Scientist: How can a nanobody grip a surface where oily helix side chains lie among charged ones, beside a polar loop? The target is the globin domain of Dictyostelium discoideum flavohemoprotein B.

Target sequence: MLSQKSIQIIKSTVPLLEKYGVEITSLFYKNMFEAQPQFLNIFNHSNQRNQKQPVALANTILQSAIHIEKLNEINLMPIVHKHVALGITPEMYPIVGAHLLGAMKTVMQDEATPEIMAAWTEAYRAVAQAFMDAEE

Starting nanobody: EVQLVESGGGLVQPGGSLTLSCAASGFTYIVLVSAWYRQAPGKKRELVAGISSGGRTTYMDSVKGRFTISRDNAKNSVYLQMNSLRAEDTAVYYCARLYLPRGGRYLEFHWGQGTLVTVSS

Predicted complex (target, then binder):
């Protein structure tokens, strides 16, 4: 469960996510695959382009920030089932989180204050823990 | 548009070696990972080996120490050296790439046509 302080800090980052969101997610994917090439195996492998993944993720992060107070109300099971079907394991969530939060800090630079990074770290951990609990 | 062309497949005896090659053509892009997958009859396609843009590699457990993935950036090519081949290595081998297109805010994943490797017992 997120603290009220963290909820307010996360909502305050909405303008930054509108400005930097796609840059953050593009850097996240670049850094993640540089360090973790084995994660390639969990991506959709259709012969059609996987166009939009950074944009889609950036919009998901933006919408999550806008509606962060509803985090505890979201039914995650459809998303969890999709992740399990792709072979995502609980051990991957901390690794993915480190790259995502690292990309956020890198792109936002001085605007990613310690308070902002702590709030987003708390939010990511809450979501990841819910996913890991559901996967068992 | 990127095109991937595999070559080097064929029939080989157990314990033998093959080198697979994958040449890419098309516009210059940021390649994030180059990889080899394989699919045996009746089985799912599986990641055999991958190499990131910075040279970090990964291998499936059953091929570690026997297979080596490498790149030649000047030739826009990726190779899979396969040594100590076993019957269970028989499969169609596919070259794949994950990349960011020029001006791209999207990821693209692309397969080649595949090349058959048969290891006769």

Colleague: It must cover the oily parts without stranding polar groups. Every effect here rests on a structure prediction model's interface score, so structures and outcomes are computed, not measured. Numbering is sequential along each chain.

Scientist: What does Ser52Asn + Thr58Asp do in the binder's CDR2?

Colleague: Ser52 hydrogen-bonds to target Glu34 and touches Pro37, while Thr58 rests on target Pro37 and Gln38. The variant is a far poorer predicted binder, with no reliable placement. Asparagine may crowd a snug site, or aspartate may resist burial.

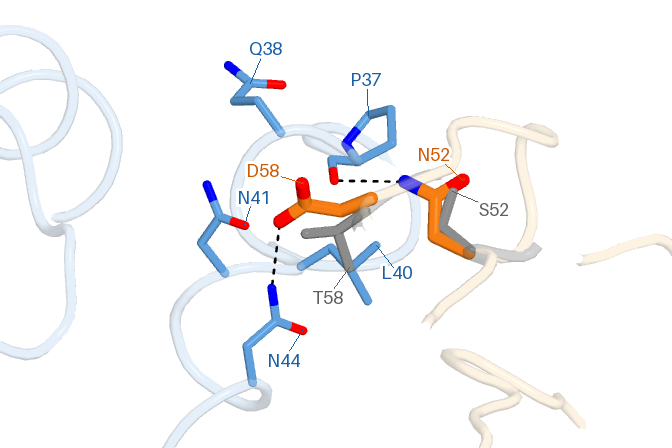
Ser52Asn + Thr58Asp, old binder overlaid on the new pose, with old side chains gray, new ones orange and target Pro37, Gln38 and Leu40 blue. The close-ups each come from a single predicted structure, whose polar contacts are dashed; the text counts only contacts that most of the models share.

Scientist: And Leu107His + Glu108Asp + Phe109Leu, in CDR3?

Colleague: Leu107 meets target Tyr29, Phe43 and Pro54, Glu108 pairs with target Arg49, and Phe109 covers target Leu40 and His45. The modelled interaction gets much weaker than the start's. No convincing pose emerges, perhaps because polar histidine suits that hydrophobic patch poorly.

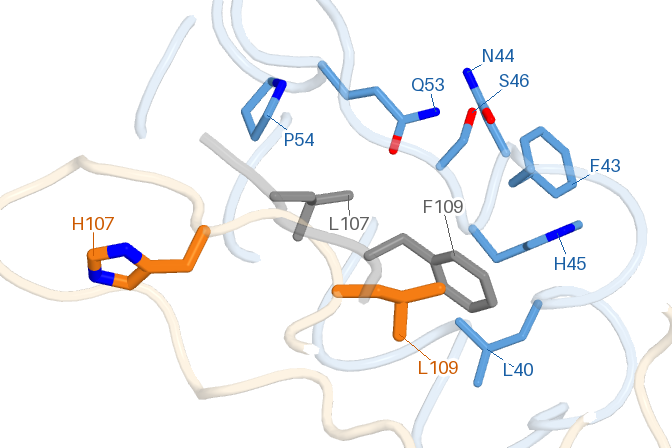
Phe109Leu + Leu107His near target Leu40, Phe43, His45 and Pro54.

Scientist: What about Tyr106Ser + Phe109Leu?

Colleague: Tyr106 leans on target Lys52, and Phe109 on Leu40 and His45. This is a better predicted binder and becomes the working design. Ser106 only grazes the target and Leu109 retains target His45, while binder Leu47 and Leu98 gain target Leu40 and Phe43, respectively. Smaller side chains may allow closer seating.

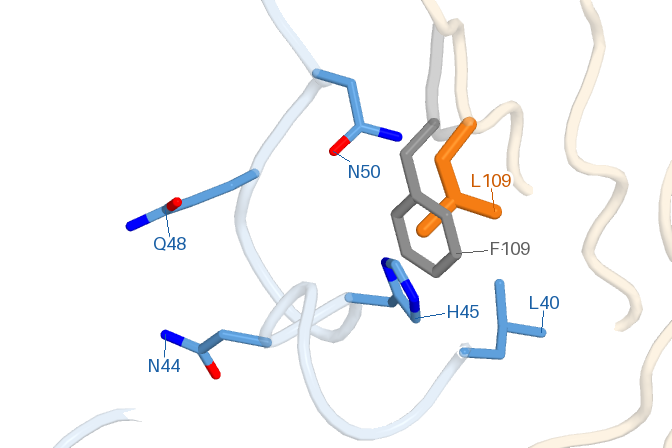
Phe109Leu beside target Leu40, Asn44 and His45.

Scientist: From there, Gly104Gln + Ser106Gln?

Colleague: Gly104's backbone hydrogen-bonds to target Ser26, and Ser106 brushes Gln51, Lys52 and Pro54. The pair is probably inferior by the score and is left behind. Gln106 reaches target Val55 and Ala56, but Gln104 merely skims Val22. The lost backbone bond may need glycine's flexibility.

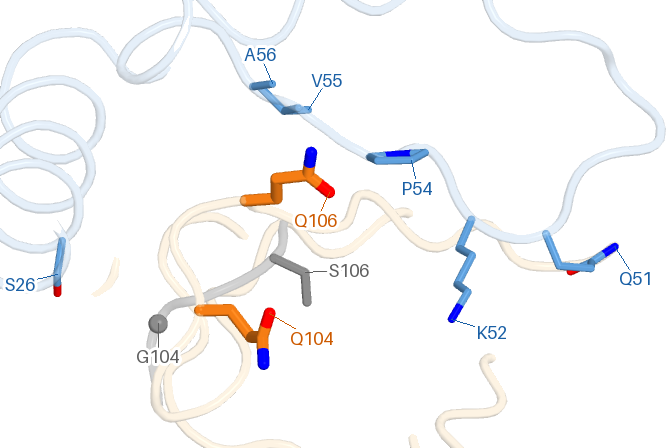
Gly104Gln + Ser106Gln near target Ser26, Val55 and Ala56.

Scientist: How does Ser53Gly + Thr58Ser + Pro101Gly fare?

Colleague: Ser53 bonds to target Glu34 through backbone and side chain, Thr58 touches Pro37 and Gln38, and Pro101 has no lasting partner. The variant is predicted to bind much more tightly and becomes the working design. Gly53 keeps the backbone bond, and Ser58 keeps target Gln38, which binder Leu47 now also meets. Glycines may relax the loops, but no single replacement can be credited.

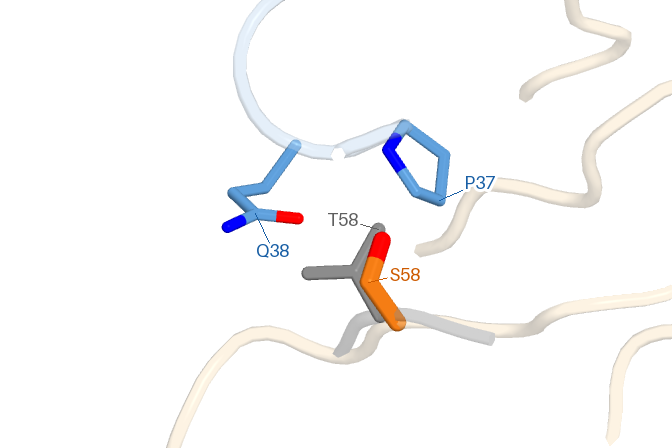
Thr58Ser beside target Pro37 and Gln38.

Scientist: What does Arg102Pro change?

Colleague: Arg102 has no persistent target contact. The score holds about level, so the working design stays. Proline finds no partner either, and gains elsewhere may offset hydrogen bonds lost from CDR2.

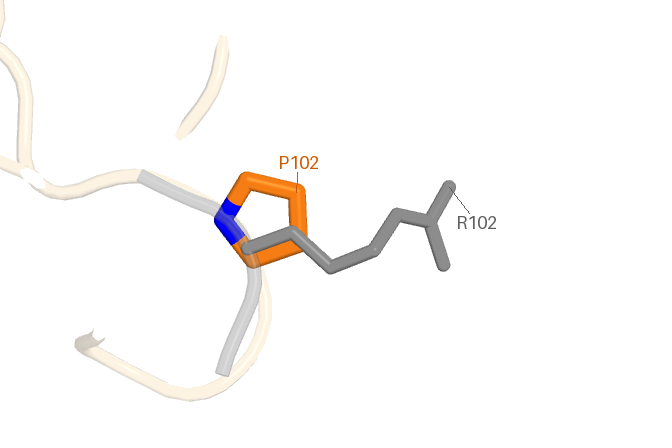
Arg102Pro, with no target residue close enough to draw.

Scientist: And Thr28Ile + Tyr29Gly + Ser58Thr?

Colleague: Binder Thr28 and Tyr29, in CDR1, lack stable contacts, while Ser58 touches target Gln38. Predicted binding is essentially unchanged, and nothing carries forward. Thr58 regains target Pro37, but both replaced CDR1 positions remain unengaged, which may explain their tolerance.

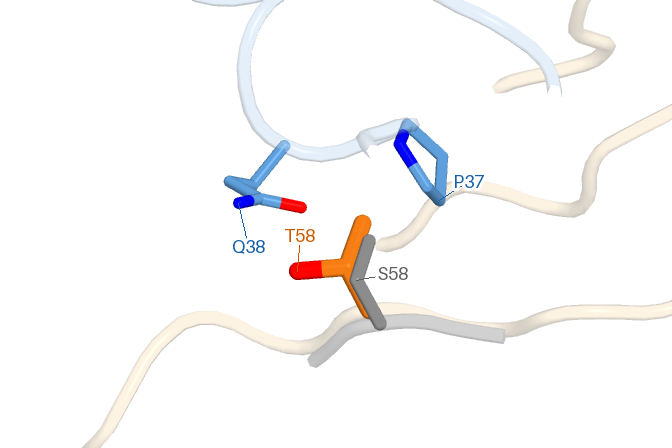
Ser58Thr beside target Pro37 and Gln38.

Scientist: What about Ser58Trp alone?

Colleague: Ser58 lies against target Gln38. The modelled interaction gets slightly stronger, and tryptophan joins the working design. It also meets Gln38, perhaps covering it more fully. Elsewhere, binder Arg45 gains hydrogen bonds to target Asn44, while binder Gly53 loses its bond to Glu34.

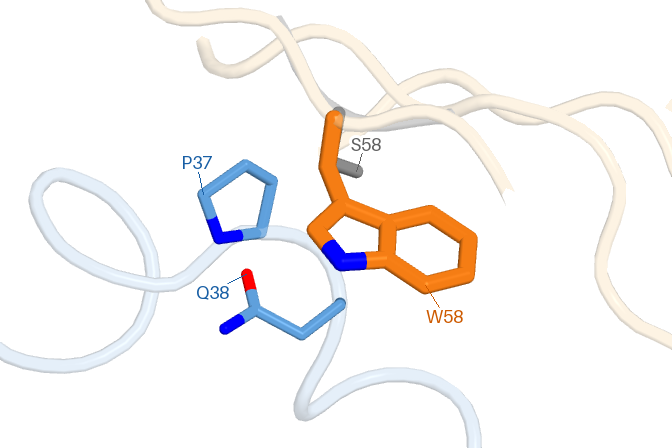
Ser58Trp beside target Pro37 and Gln38.

Scientist: Then Ser52Asn + Trp58Asp + Leu109Phe?

Colleague: Ser52 holds target Glu34, Trp58 touches Gln38, and Leu109 bonds backbone to backbone with target Arg49. This is far inferior by the score and is dropped. No dependable pose appears, echoing the first round and casting suspicion on the shared CDR2 pair.

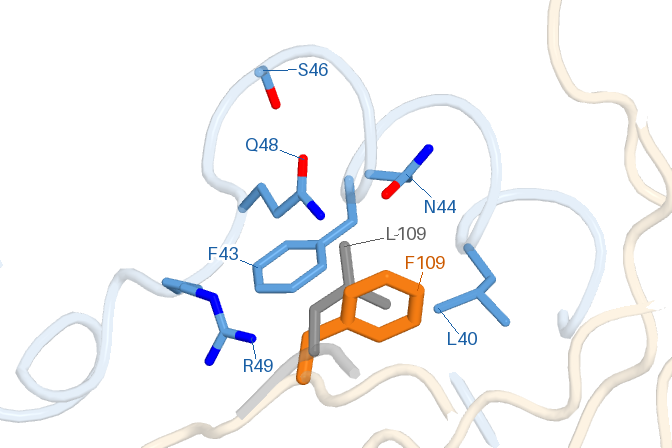
Leu109Phe near target Leu40, Phe43 and Arg49.

Scientist: How about Ser52Lys + Leu98Val + Arg105His?

Colleague: On the target, Ser52 engages Glu34 and Pro37, Leu98 contacts Phe33, Leu40 and Phe43, and Arg105 meets Val55. The variant is predicted to bind more weakly and is set aside. The binder relocates: Lys52 forms a salt bridge with target Glu136, Val98 meets Pro94 and Ile95, and His105 bonds to Thr121. Lysine may be too long, or valine too short, for the original site.

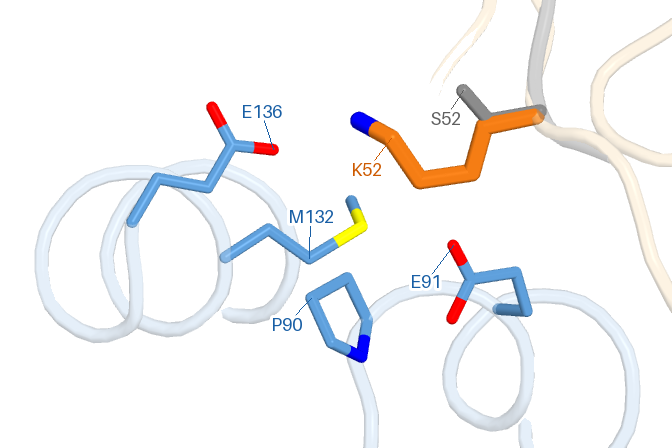
Ser52Lys, old binder overlaid on the new pose, near target Pro90, Glu91 and Glu136.

Scientist: And Arg102Gly + Ser106Tyr + Leu109Phe?

Colleague: Arg102 is unengaged, Ser106 skims the target loop, and Leu109 bonds to target Arg49's backbone. The result is a much poorer predicted binder, so the working design stands. It cannot be placed reliably. The aromatics may crowd the loop, though the start accommodates both, so context probably matters.

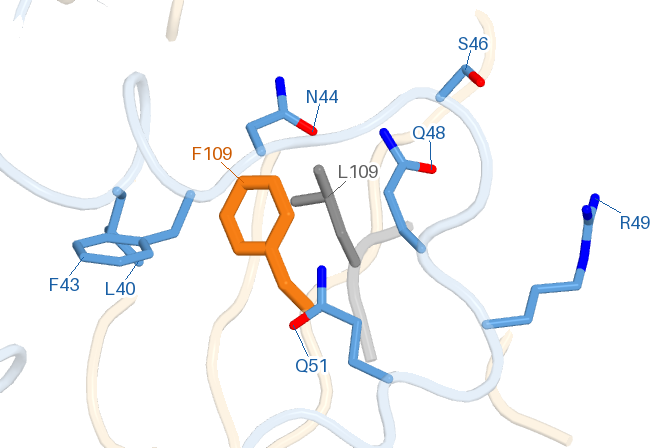
Leu109Phe near target Leu40, Arg49 and Gln51.

Scientist: What does Thr57Trp do?

Colleague: Thr57 hardly reaches target Pro37. The modelled interaction stays about as strong, and threonine remains. Tryptophan likewise only grazes Pro37, so its bulk presumably points away.

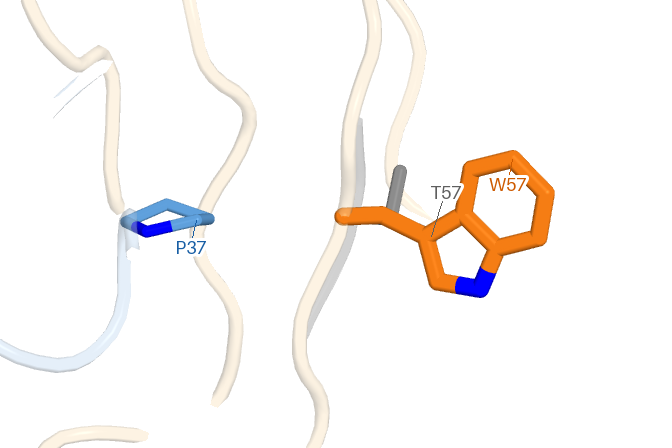
Thr57Trp beside target Pro37.

Scientist: And Ser106Glu?

Colleague: Ser106 lightly touches target Asn50, Gln51, Lys52 and Pro54. Glutamate is inferior by the score and is not kept. It forms a salt bridge with target Arg49, but binder Arg45 loses bonds to target Asn44, and binder Leu98 loses Phe43. The charge pair may pull the binder out of register.

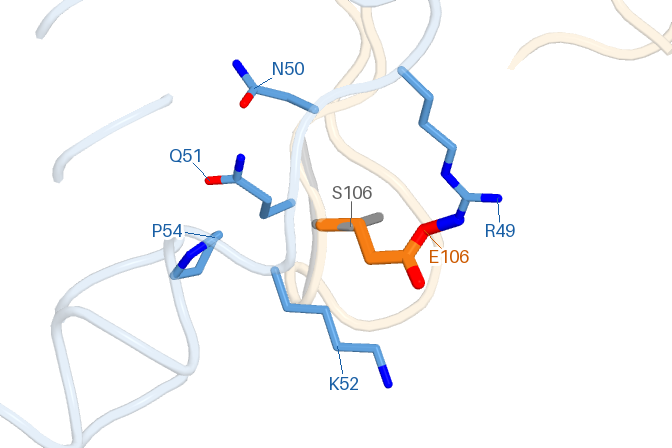
Ser106Glu near target Arg49, Lys52 and Pro54.

Scientist: What about Ser52Lys + Arg56Phe + Leu107Tyr?

Colleague: Ser52 bonds to target Glu34, Arg56 to Ala35's backbone, and Leu107 nestles among target Tyr29, Phe43, Gln53 and Pro54. This variant is predicted to bind far more weakly and is discarded. No trustworthy pose remains. Crowding at binder positions 52 or 107 is plausible, as is losing Arg56's hydrogen bond.

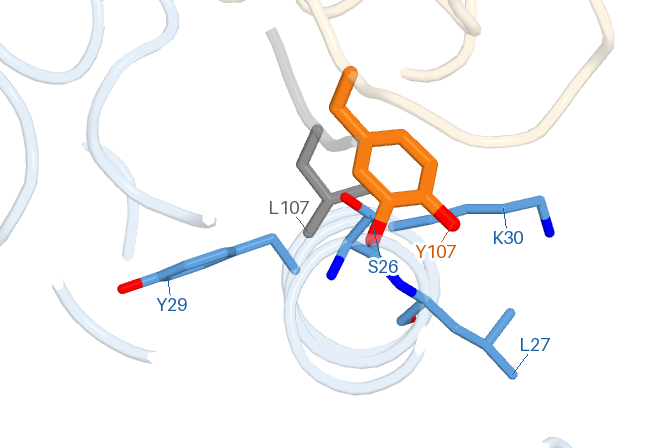
Leu107Tyr, old binder overlaid on the new pose, near target Ser26, Tyr29 and Lys30.

Scientist: Which design ranks highest overall?

Colleague: The one carrying Ser53Gly + Thr58Trp + Pro101Gly + Tyr106Ser + Phe109Leu. It is a far better predicted binder than the start, with a confidently modelled interface.

Its sequence: EVQLVESGGGLVQPGGSLTLSCAASGFTYIVLVSAWYRQAPGKKRELVAGISGGGRTWYMDSVKGRFTISRDNAKNSVYLQMNSLRAEDTAVYYCARLYLGRGGRSLELHWGQGTLVTVSS

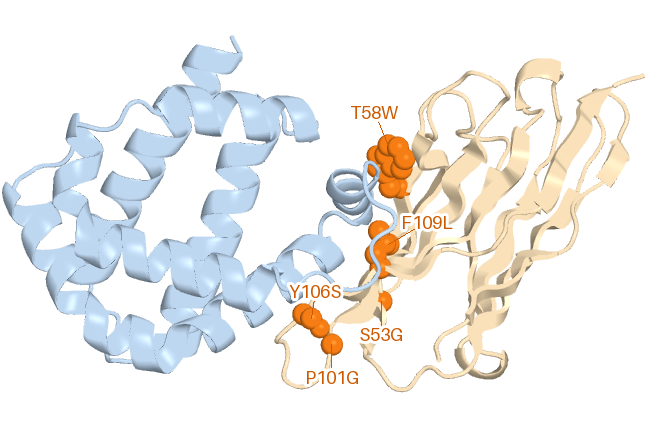
The final complex, target pale blue and binder pale orange, with side chains differing from the start as orange spheres.

Scientist: So what does this target want?

Colleague: The predictions favor aliphatic side chains, binder Leu32, Val33, Leu98 and Leu107, over the patch formed by target Tyr29, Phe33, Leu40 and Phe43. Hydrogen bonds surround it: binder Ser52 and Gly54 to target Glu34, binder Arg56 to target Ala35, binder Arg45 to target Asn44, and binder Leu109's backbone to target Arg49.

In the binder, they favor small Ser106 together with Leu109, and glycines at 53 and 101, though these gains come in groups. Tryptophan at 58 has a slight edge over serine. They disfavor glutamate at 106, despite its salt bridge, and every tested combination that enlarges Ser52 or puts a polar ring at 107.